Interviewer: The target is an ASCH domain-containing protein from Bacillota: MINVAEIITDPDFCQPYILYRKTTVFVGGRPKSSEKAIPRNGVIVAANTKDLLQVPEGDRAKGIIAVYDTEPLLVTNEAGISDEIEWREERYRLFQIWPYKDYGYYKALGERMVGD

The starting binder is a nanobody: QVQLQESGGGLVQPGGSLRLSCAASGRIDGSYIMSWFRQAPGKEREFVAVASWDDGIKFYADSVQGRFTVSRDDAKNTVYLQMNSLKPEDTAVYYCAIKWYLSRGRRISYWGQGTQVTVSS

Where do they meet?

Designer: At a hydrophobic patch with an acidic edge. The target's Phe13 lies among the binder's Ile33, Ser35, Phe37, Phe47 and Val50, while binder Phe59 covers target Ile7, Val43 and Tyr68. From the binder's CDR3 loop, Lys99, Tyr101 and Arg107 engage the edge formed by target Asp10 and Asp12. Numbering is sequential along each chain, with no antibody scheme. Every structure and binding outcome here is computed, not measured.

Interviewer: Does binding get worse or better with the binder swaps Tyr32Met, Val50Ala and Ile57Glu?

Designer: Better, most likely, and this becomes the running best. In CDR2, position 57 trades packing against target Val4 for a hydrogen bond to target Asn48. Ala50 only grazes target Phe13, and Met32 makes no lasting contact. The binder's framework gains salt bridges to target Asp12 and Arg88, but no single swap can take the credit.

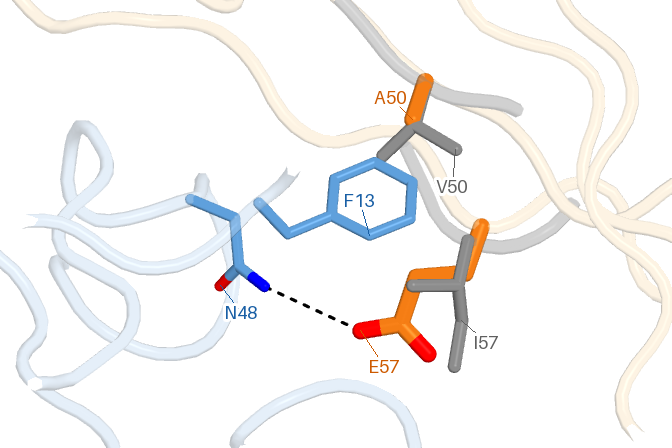
Ile57Glu and Val50Ala near target Phe13 and Asn48, with the old binder overlaid on the new pose, old side chains gray, new ones orange and target residues blue. In every panel, a dashed line is a polar contact in that particular model; the text goes by what most predictions agree on, which may be fewer bonds.

Interviewer: Is the Ala50Lys variant an upgrade or a downgrade?

Designer: A large predicted downgrade. Alanine sits lightly against target Phe13, whereas lysine leaves the binder without a reliable placement. A long, charged side chain probably fits poorly beside that hydrophobic ring.

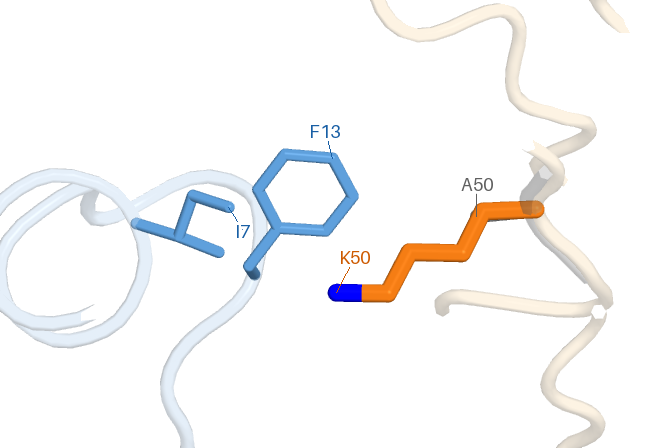
Ala50Lys, overlaid on the earlier pose, with target Ile7 and Phe13.

Interviewer: Do Phe59Val, Lys99Met and Arg107Lys make the binder less effective?

Designer: Yes, far less, by prediction, and no convincing complex emerges. Valine shrinks the side chain resting on target Val45, methionine cannot keep the salt bridges to target Asp10 and Asp12, and lysine reshapes another partner of Asp10. Any could contribute.

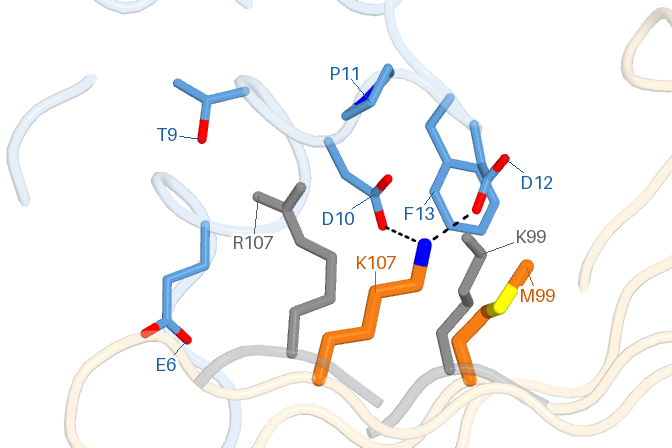
Lys99Met and Arg107Lys with target Asp10, Asp12 and Phe13.

Interviewer: What does Lys99Arg alone do to binding?

Designer: It is predicted to weaken it sharply, leaving the binding mode uncertain. Lysine pairs with target Asp10 and Asp12 and lies against Phe13. Arginine keeps the charge, so its longer reach and broad tip may be the trouble.

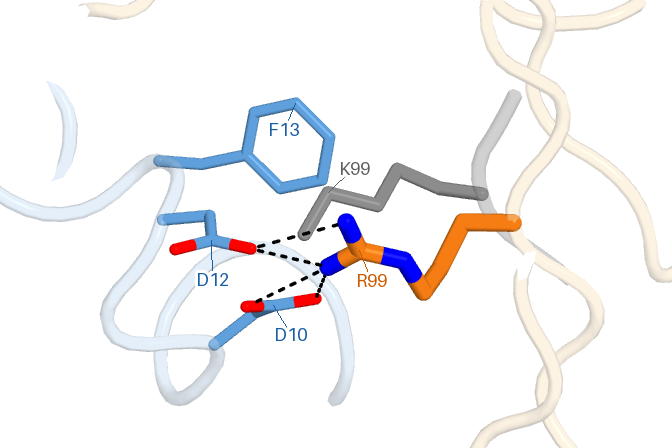
Lys99Arg with target Asp10, Asp12 and Phe13.

Interviewer: Is binding worse or better with Ile33Ser, Phe59Ala and Tyr101Thr?

Designer: Much worse, most likely, with no dependable pose. Binder Ile33 covers target Ile2 and Ile7, Phe59 meets target Val45, and Tyr101 lies along target Glu6 and Ile7 while hydrogen-bonding to Asp10. Shrinking all three presumably strips away too much packing.

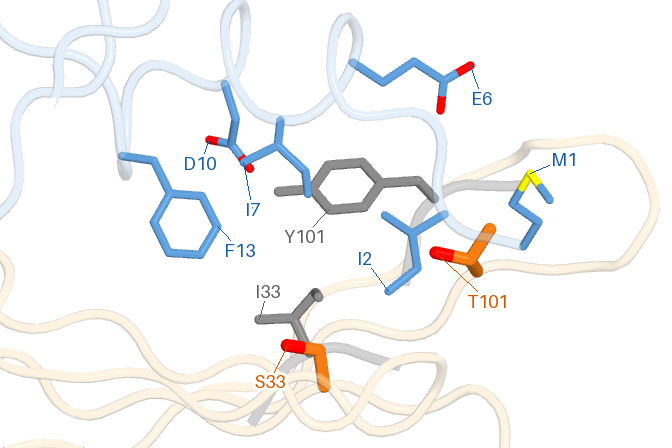
Tyr101Thr and Ile33Ser, overlaid on the earlier pose, with target Ile2, Glu6, Ile7 and Asp10.

Interviewer: Is Ser31Asn an upgrade or a downgrade?

Designer: Neither; the prediction is a sideways move. This CDR1 serine brushes target Ile2, while asparagine hydrogen-bonds to the backbone of target Met1. A bond at the chain's end may merely replace one to water. The running best keeps serine.

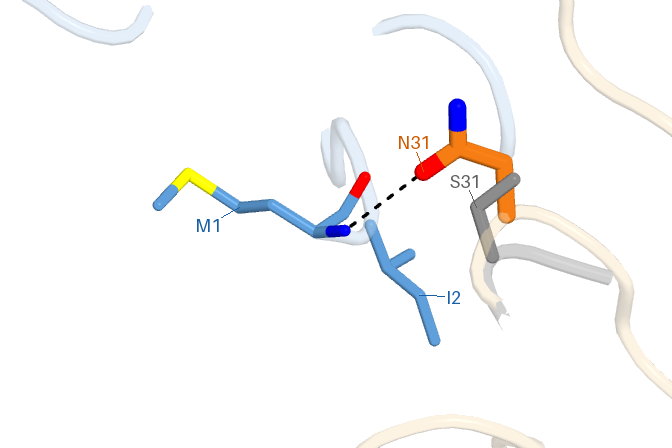
Ser31Asn with target Met1 and Ile2.

Interviewer: Do Ile33Met, Phe59Ile and Tyr101Arg render the binder less effective?

Designer: Yes, it is expected to be far less effective, and its position is unresolved. The original residues fit against target Ile2, Ile7, Val45 and Asp10. Two swaps stay hydrophobic and arginine could pair with aspartate, which suggests that shape matters as well as chemical class.

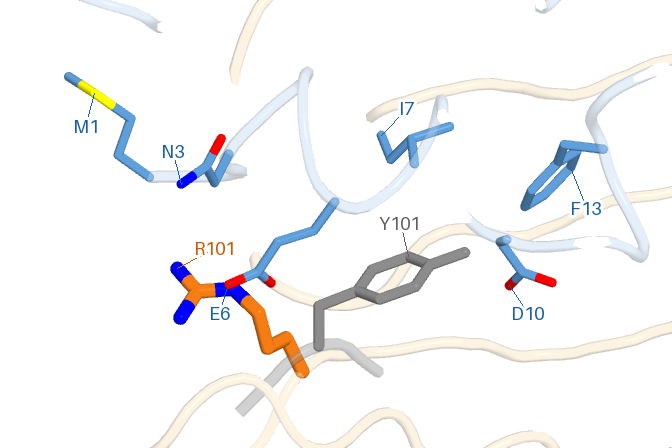
Tyr101Arg, overlaid on the earlier pose, with target Glu6, Ile7 and Asp10.

Interviewer: What do Ser31Tyr, Ser35Asn and Arg107His do?

Designer: They greatly weaken predicted binding, with no trustworthy complex to inspect. Tyrosine adds bulk near target Ile2, asparagine may crowd target Phe13 where serine fits, and the shorter, mostly neutral histidine is unlikely to keep arginine's salt bridge to target Asp10.

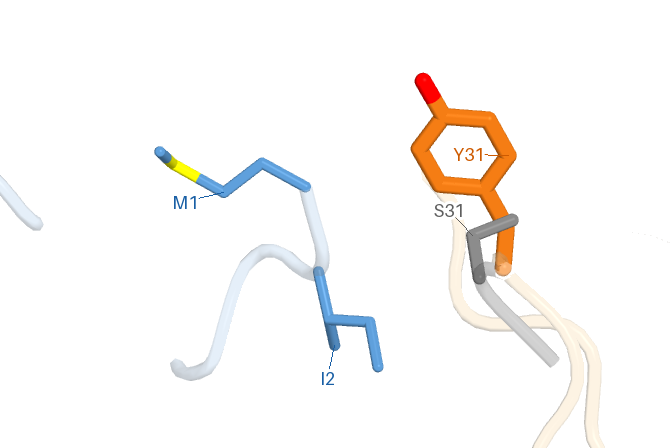
Ser31Tyr, overlaid on the earlier pose, with target Met1 and Ile2.

Interviewer: Does binding get worse or better with Phe59Lys?

Designer: Far worse, most likely. The ring rests on target Val45, and with lysine the binder finds no clear seat. This swap stands alone, so it suggests that this hydrophobic stretch suits a flat, nonpolar partner better than a flexible, charged one.

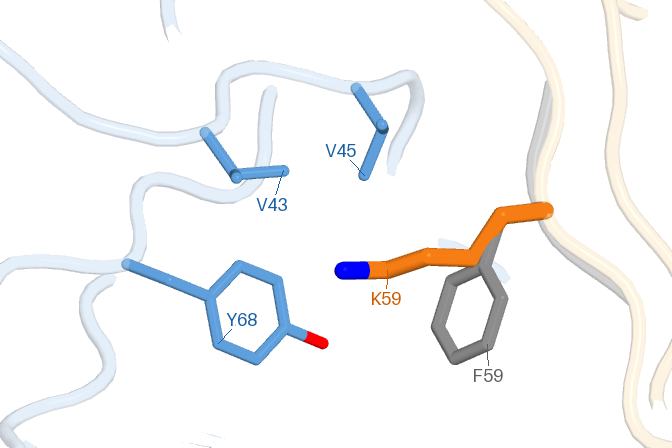
Phe59Lys, overlaid on the earlier pose, with target Val43, Val45 and Tyr68.

Interviewer: Is the variant with Ala50Met, Arg107Ile and Ser109Lys an upgrade or a downgrade?

Designer: A steep computed downgrade, without a credible pose. Isoleucine cannot form the salt bridge to target Asp10, and methionine may overfill the space beside target Phe13. Binder Ser109 only skims target Asp12, and placing a positive charge there does not rescue the combination.

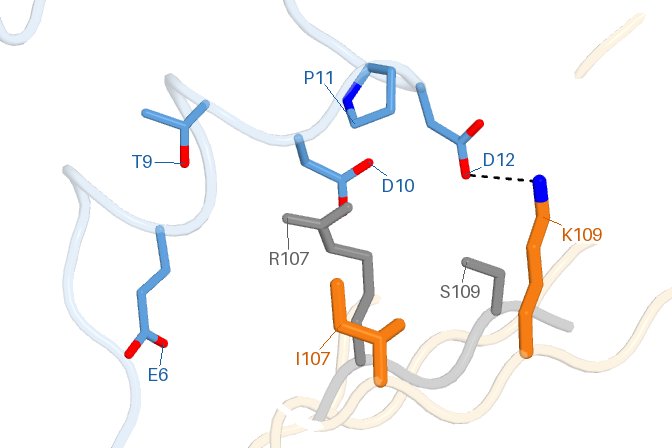
Arg107Ile and Ser109Lys with target Asp10, Pro11 and Asp12.

Interviewer: Do Ser31Thr, Met32Tyr and Ala50Val make the binder less effective?

Designer: No, more effective by prediction, and this is the new running best. Two swaps restore starting residues. Valine presses against target Ile7 and Phe13, where alanine hardly reaches, while Thr31 and Tyr32 make only glancing contacts around target Asn3. Binder Ile33 also regains target Phe13, and Asp54 meets target Met1. Fuller packing is a plausible cause, though no swap is isolated.

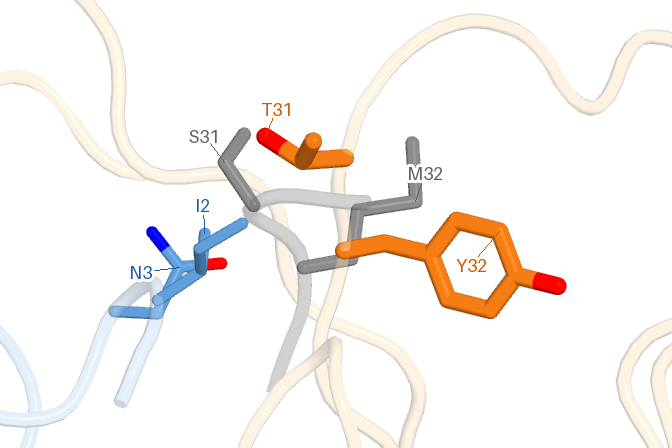
Ser31Thr and Met32Tyr near target Ile2 and Asn3, with the old binder overlaid on the new pose.

Interviewer: What do Ile33Ala, Gly56Asp and Glu57Ile do to binding?

Designer: They weaken it greatly in the model. Alanine keeps target Ile7 but loses Asn3 and Phe13. In the running best, binder Glu57 lies against target Val4 and Tyr68 and hydrogen-bonds to the latter; isoleucine retains only Val4. Asp56 finds no steady partner, and binder Asp54 loses target Met1.

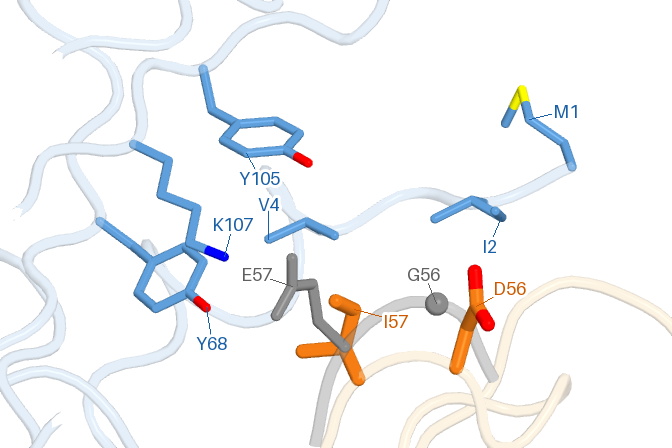
Glu57Ile and Gly56Asp with target Met1, Val4, Tyr68 and Lys107.

Interviewer: Is binding worse or better with Lys99His?

Designer: Better, most likely, and the swap joins the running best. Position 99 gives up its salt bridges to target Asp10 and Asp12 and instead lies against Phe13. Binder Arg107 pairs with both aspartates, though it loses its packing against Asp10. Framework Gln65 gains contact with target Val45 and hydrogen bonds to the backbone of target Ile44 and Ala46. With the acids still paired, a compact ring may fit better than lysine or arginine.

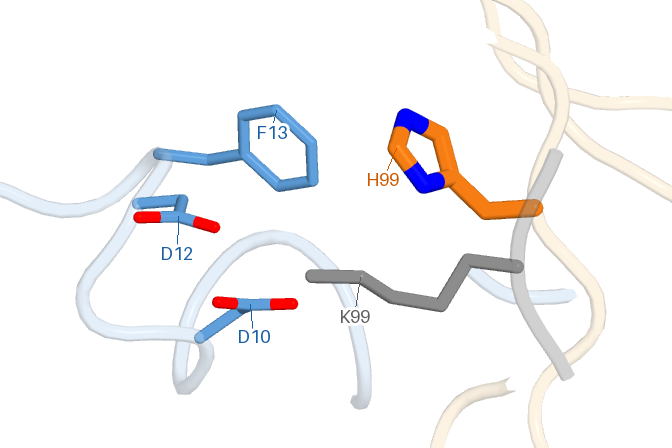
Lys99His with target Asp10, Asp12 and Phe13.

Interviewer: Are Tyr32Pro, Asp55Tyr and Tyr101Pro an upgrade or a downgrade?

Designer: A major predicted downgrade, with no settled arrangement. Binder positions 32 and 55 have little or no contact to lose, but Tyr101 spans target Asn3, Glu6, Ile7 and Asp10. Proline removes that aromatic ring and its hydrogen bond, and either proline could distort its loop.

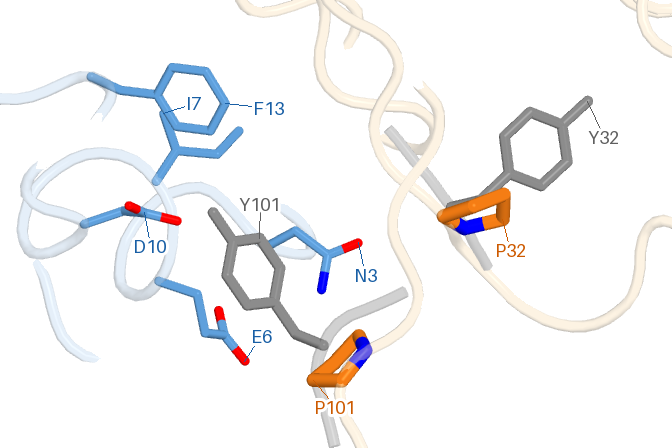
Tyr101Pro and Tyr32Pro, overlaid on the earlier pose, with target Asn3, Glu6, Ile7 and Asp10.

Interviewer: Do Val50Ile, Asp54Glu and Arg107Lys render the binder less effective?

Designer: Yes, far less in the prediction, and the pose shifts. Binder Asp54 hydrogen-bonds to the backbone of target Met1 and Ile2, whereas the longer glutamate bonds to target Tyr68 and Tyr105. Ile50 keeps target Phe13 but loses Ile7, and the new lysine retains both salt bridges. Even conservative swaps, taken together, seem able to disturb the fit.

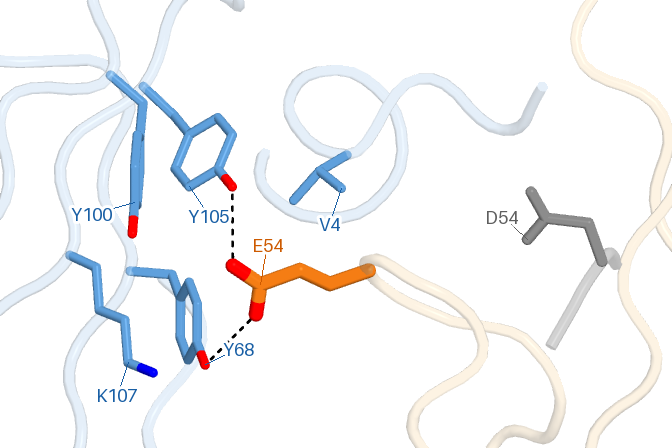
Asp54Glu near target Val4, Tyr68 and Tyr105, with the old binder overlaid on the new pose.

Interviewer: What do Val50Tyr, Tyr101Asn and Arg107Asn do?

Designer: They severely weaken modelled binding, and the binder cannot be placed with confidence. Tyrosine may be too large for valine's spot against target Ile7 and Phe13. The asparagines remove the ring lying along the target's helix and the charge paired with its Asp10 and Asp12.

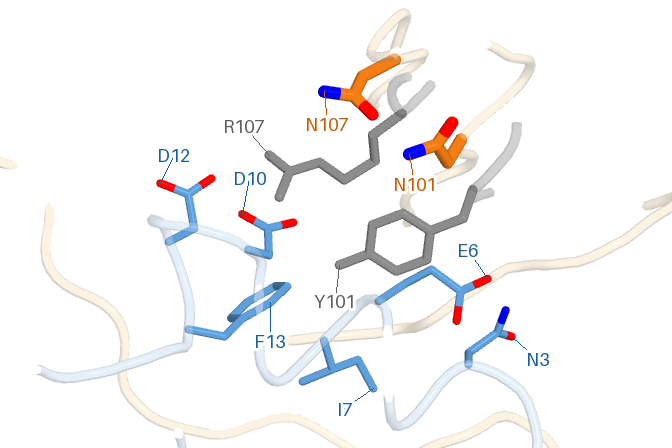
Tyr101Asn and Arg107Asn, overlaid on the earlier pose, with target Glu6, Ile7, Asp10 and Asp12.

Interviewer: Does binding get worse or better with Thr31Ala, Ile33Leu and Phe59Leu?

Designer: Much worse, most likely, with the pose in doubt. In the running best, Phe59 reaches target Ile7, Ile8, Val43, Val45 and Tyr68, a surface leucine may be unable to cover. The other swaps could disturb Thr31's contact with target Ile2 and Ile33's fit against target Asn3, Ile7 and Phe13.

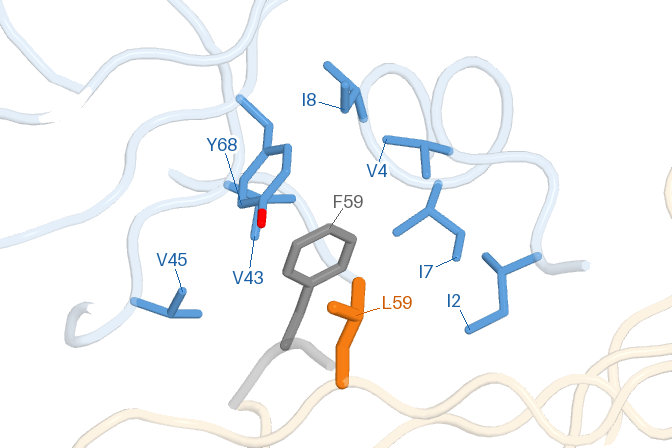
Phe59Leu with target Ile7, Ile8, Val43, Val45 and Tyr68.

Interviewer: Is the variant with Asp55Ser, Glu57Ile and His99Lys an upgrade or a downgrade?

Designer: A large predicted downgrade, with a shifted pose. Position 57 loses its hydrogen bond to target Tyr68 and its salt bridge to target Lys107. Position 99 leaves target Phe13 for the aspartates, and Ser55 just brushes target Ile2 and Val4. Binder Ile33 and Trp53 also lose packing, which the salt bridges gained apparently cannot offset.

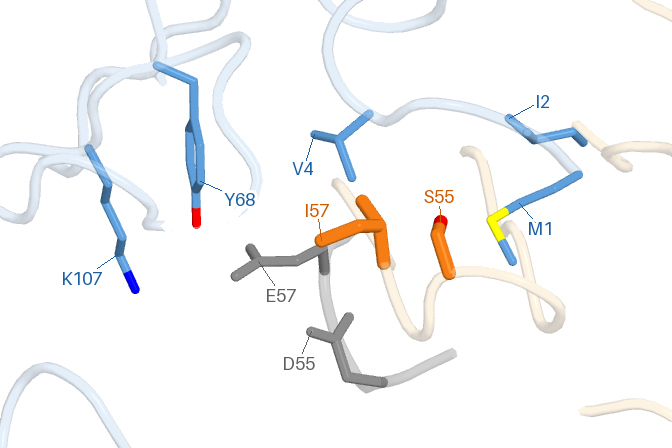
Glu57Ile and Asp55Ser with target Ile2, Val4, Tyr68 and Lys107.

Interviewer: Which design comes out best overall?

Designer: The one carrying Ser31Thr, Ile57Glu and Lys99His. It is predicted to bind far better than the start, with moderate confidence in its interface. Its sequence is: QVQLQESGGGLVQPGGSLRLSCAASGRIDGTYIMSWFRQAPGKEREFVAVASWDDGEKFYADSVQGRFTVSRDDAKNTVYLQMNSLKPEDTAVYYCAIHWYLSRGRRISYWGQGTQVTVSS

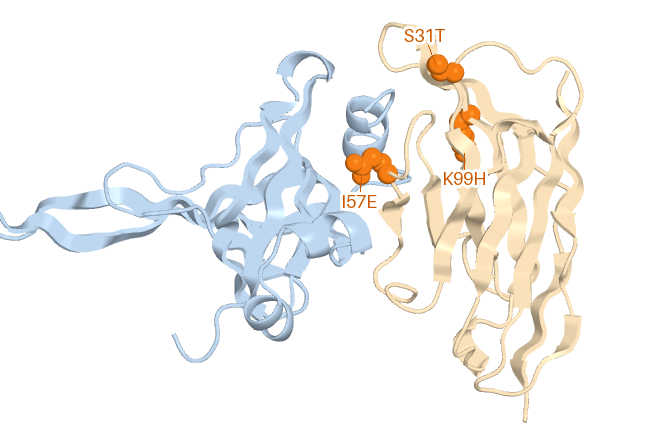
The whole final complex, with the target pale blue, the binder pale orange and side chains that differ from the start as orange spheres.

Interviewer: What does this target want from a binder?

Designer: The predictions favor a close fit around target Phe13, supplied by binder Ile33, Ser35, Phe37, Phe47, a modestly sized Val50 and a compact His99. They also favor aromatic rings at binder positions 59 and 101: phenylalanine over the hydrophobic patch around target Val45, and tyrosine along the helix, hydrogen-bonded to target Asp10.

Around that core, they favor well-placed polar groups: binder Arg107 for target Asp10 and Asp12, Glu57 for target Tyr68 and Lys107, and Asp54 and Gln65 for the target's backbone. Binder position 31 appears tolerant of small polar residues.

Single swaps argue against lysine at binder position 50 or 59 and arginine at 99. The predictions also disfavor trimming Ile33, replacing Tyr101, adding bulk at 50, or removing the charge at 57 or 107, though those lessons come from combined swaps and are less certain.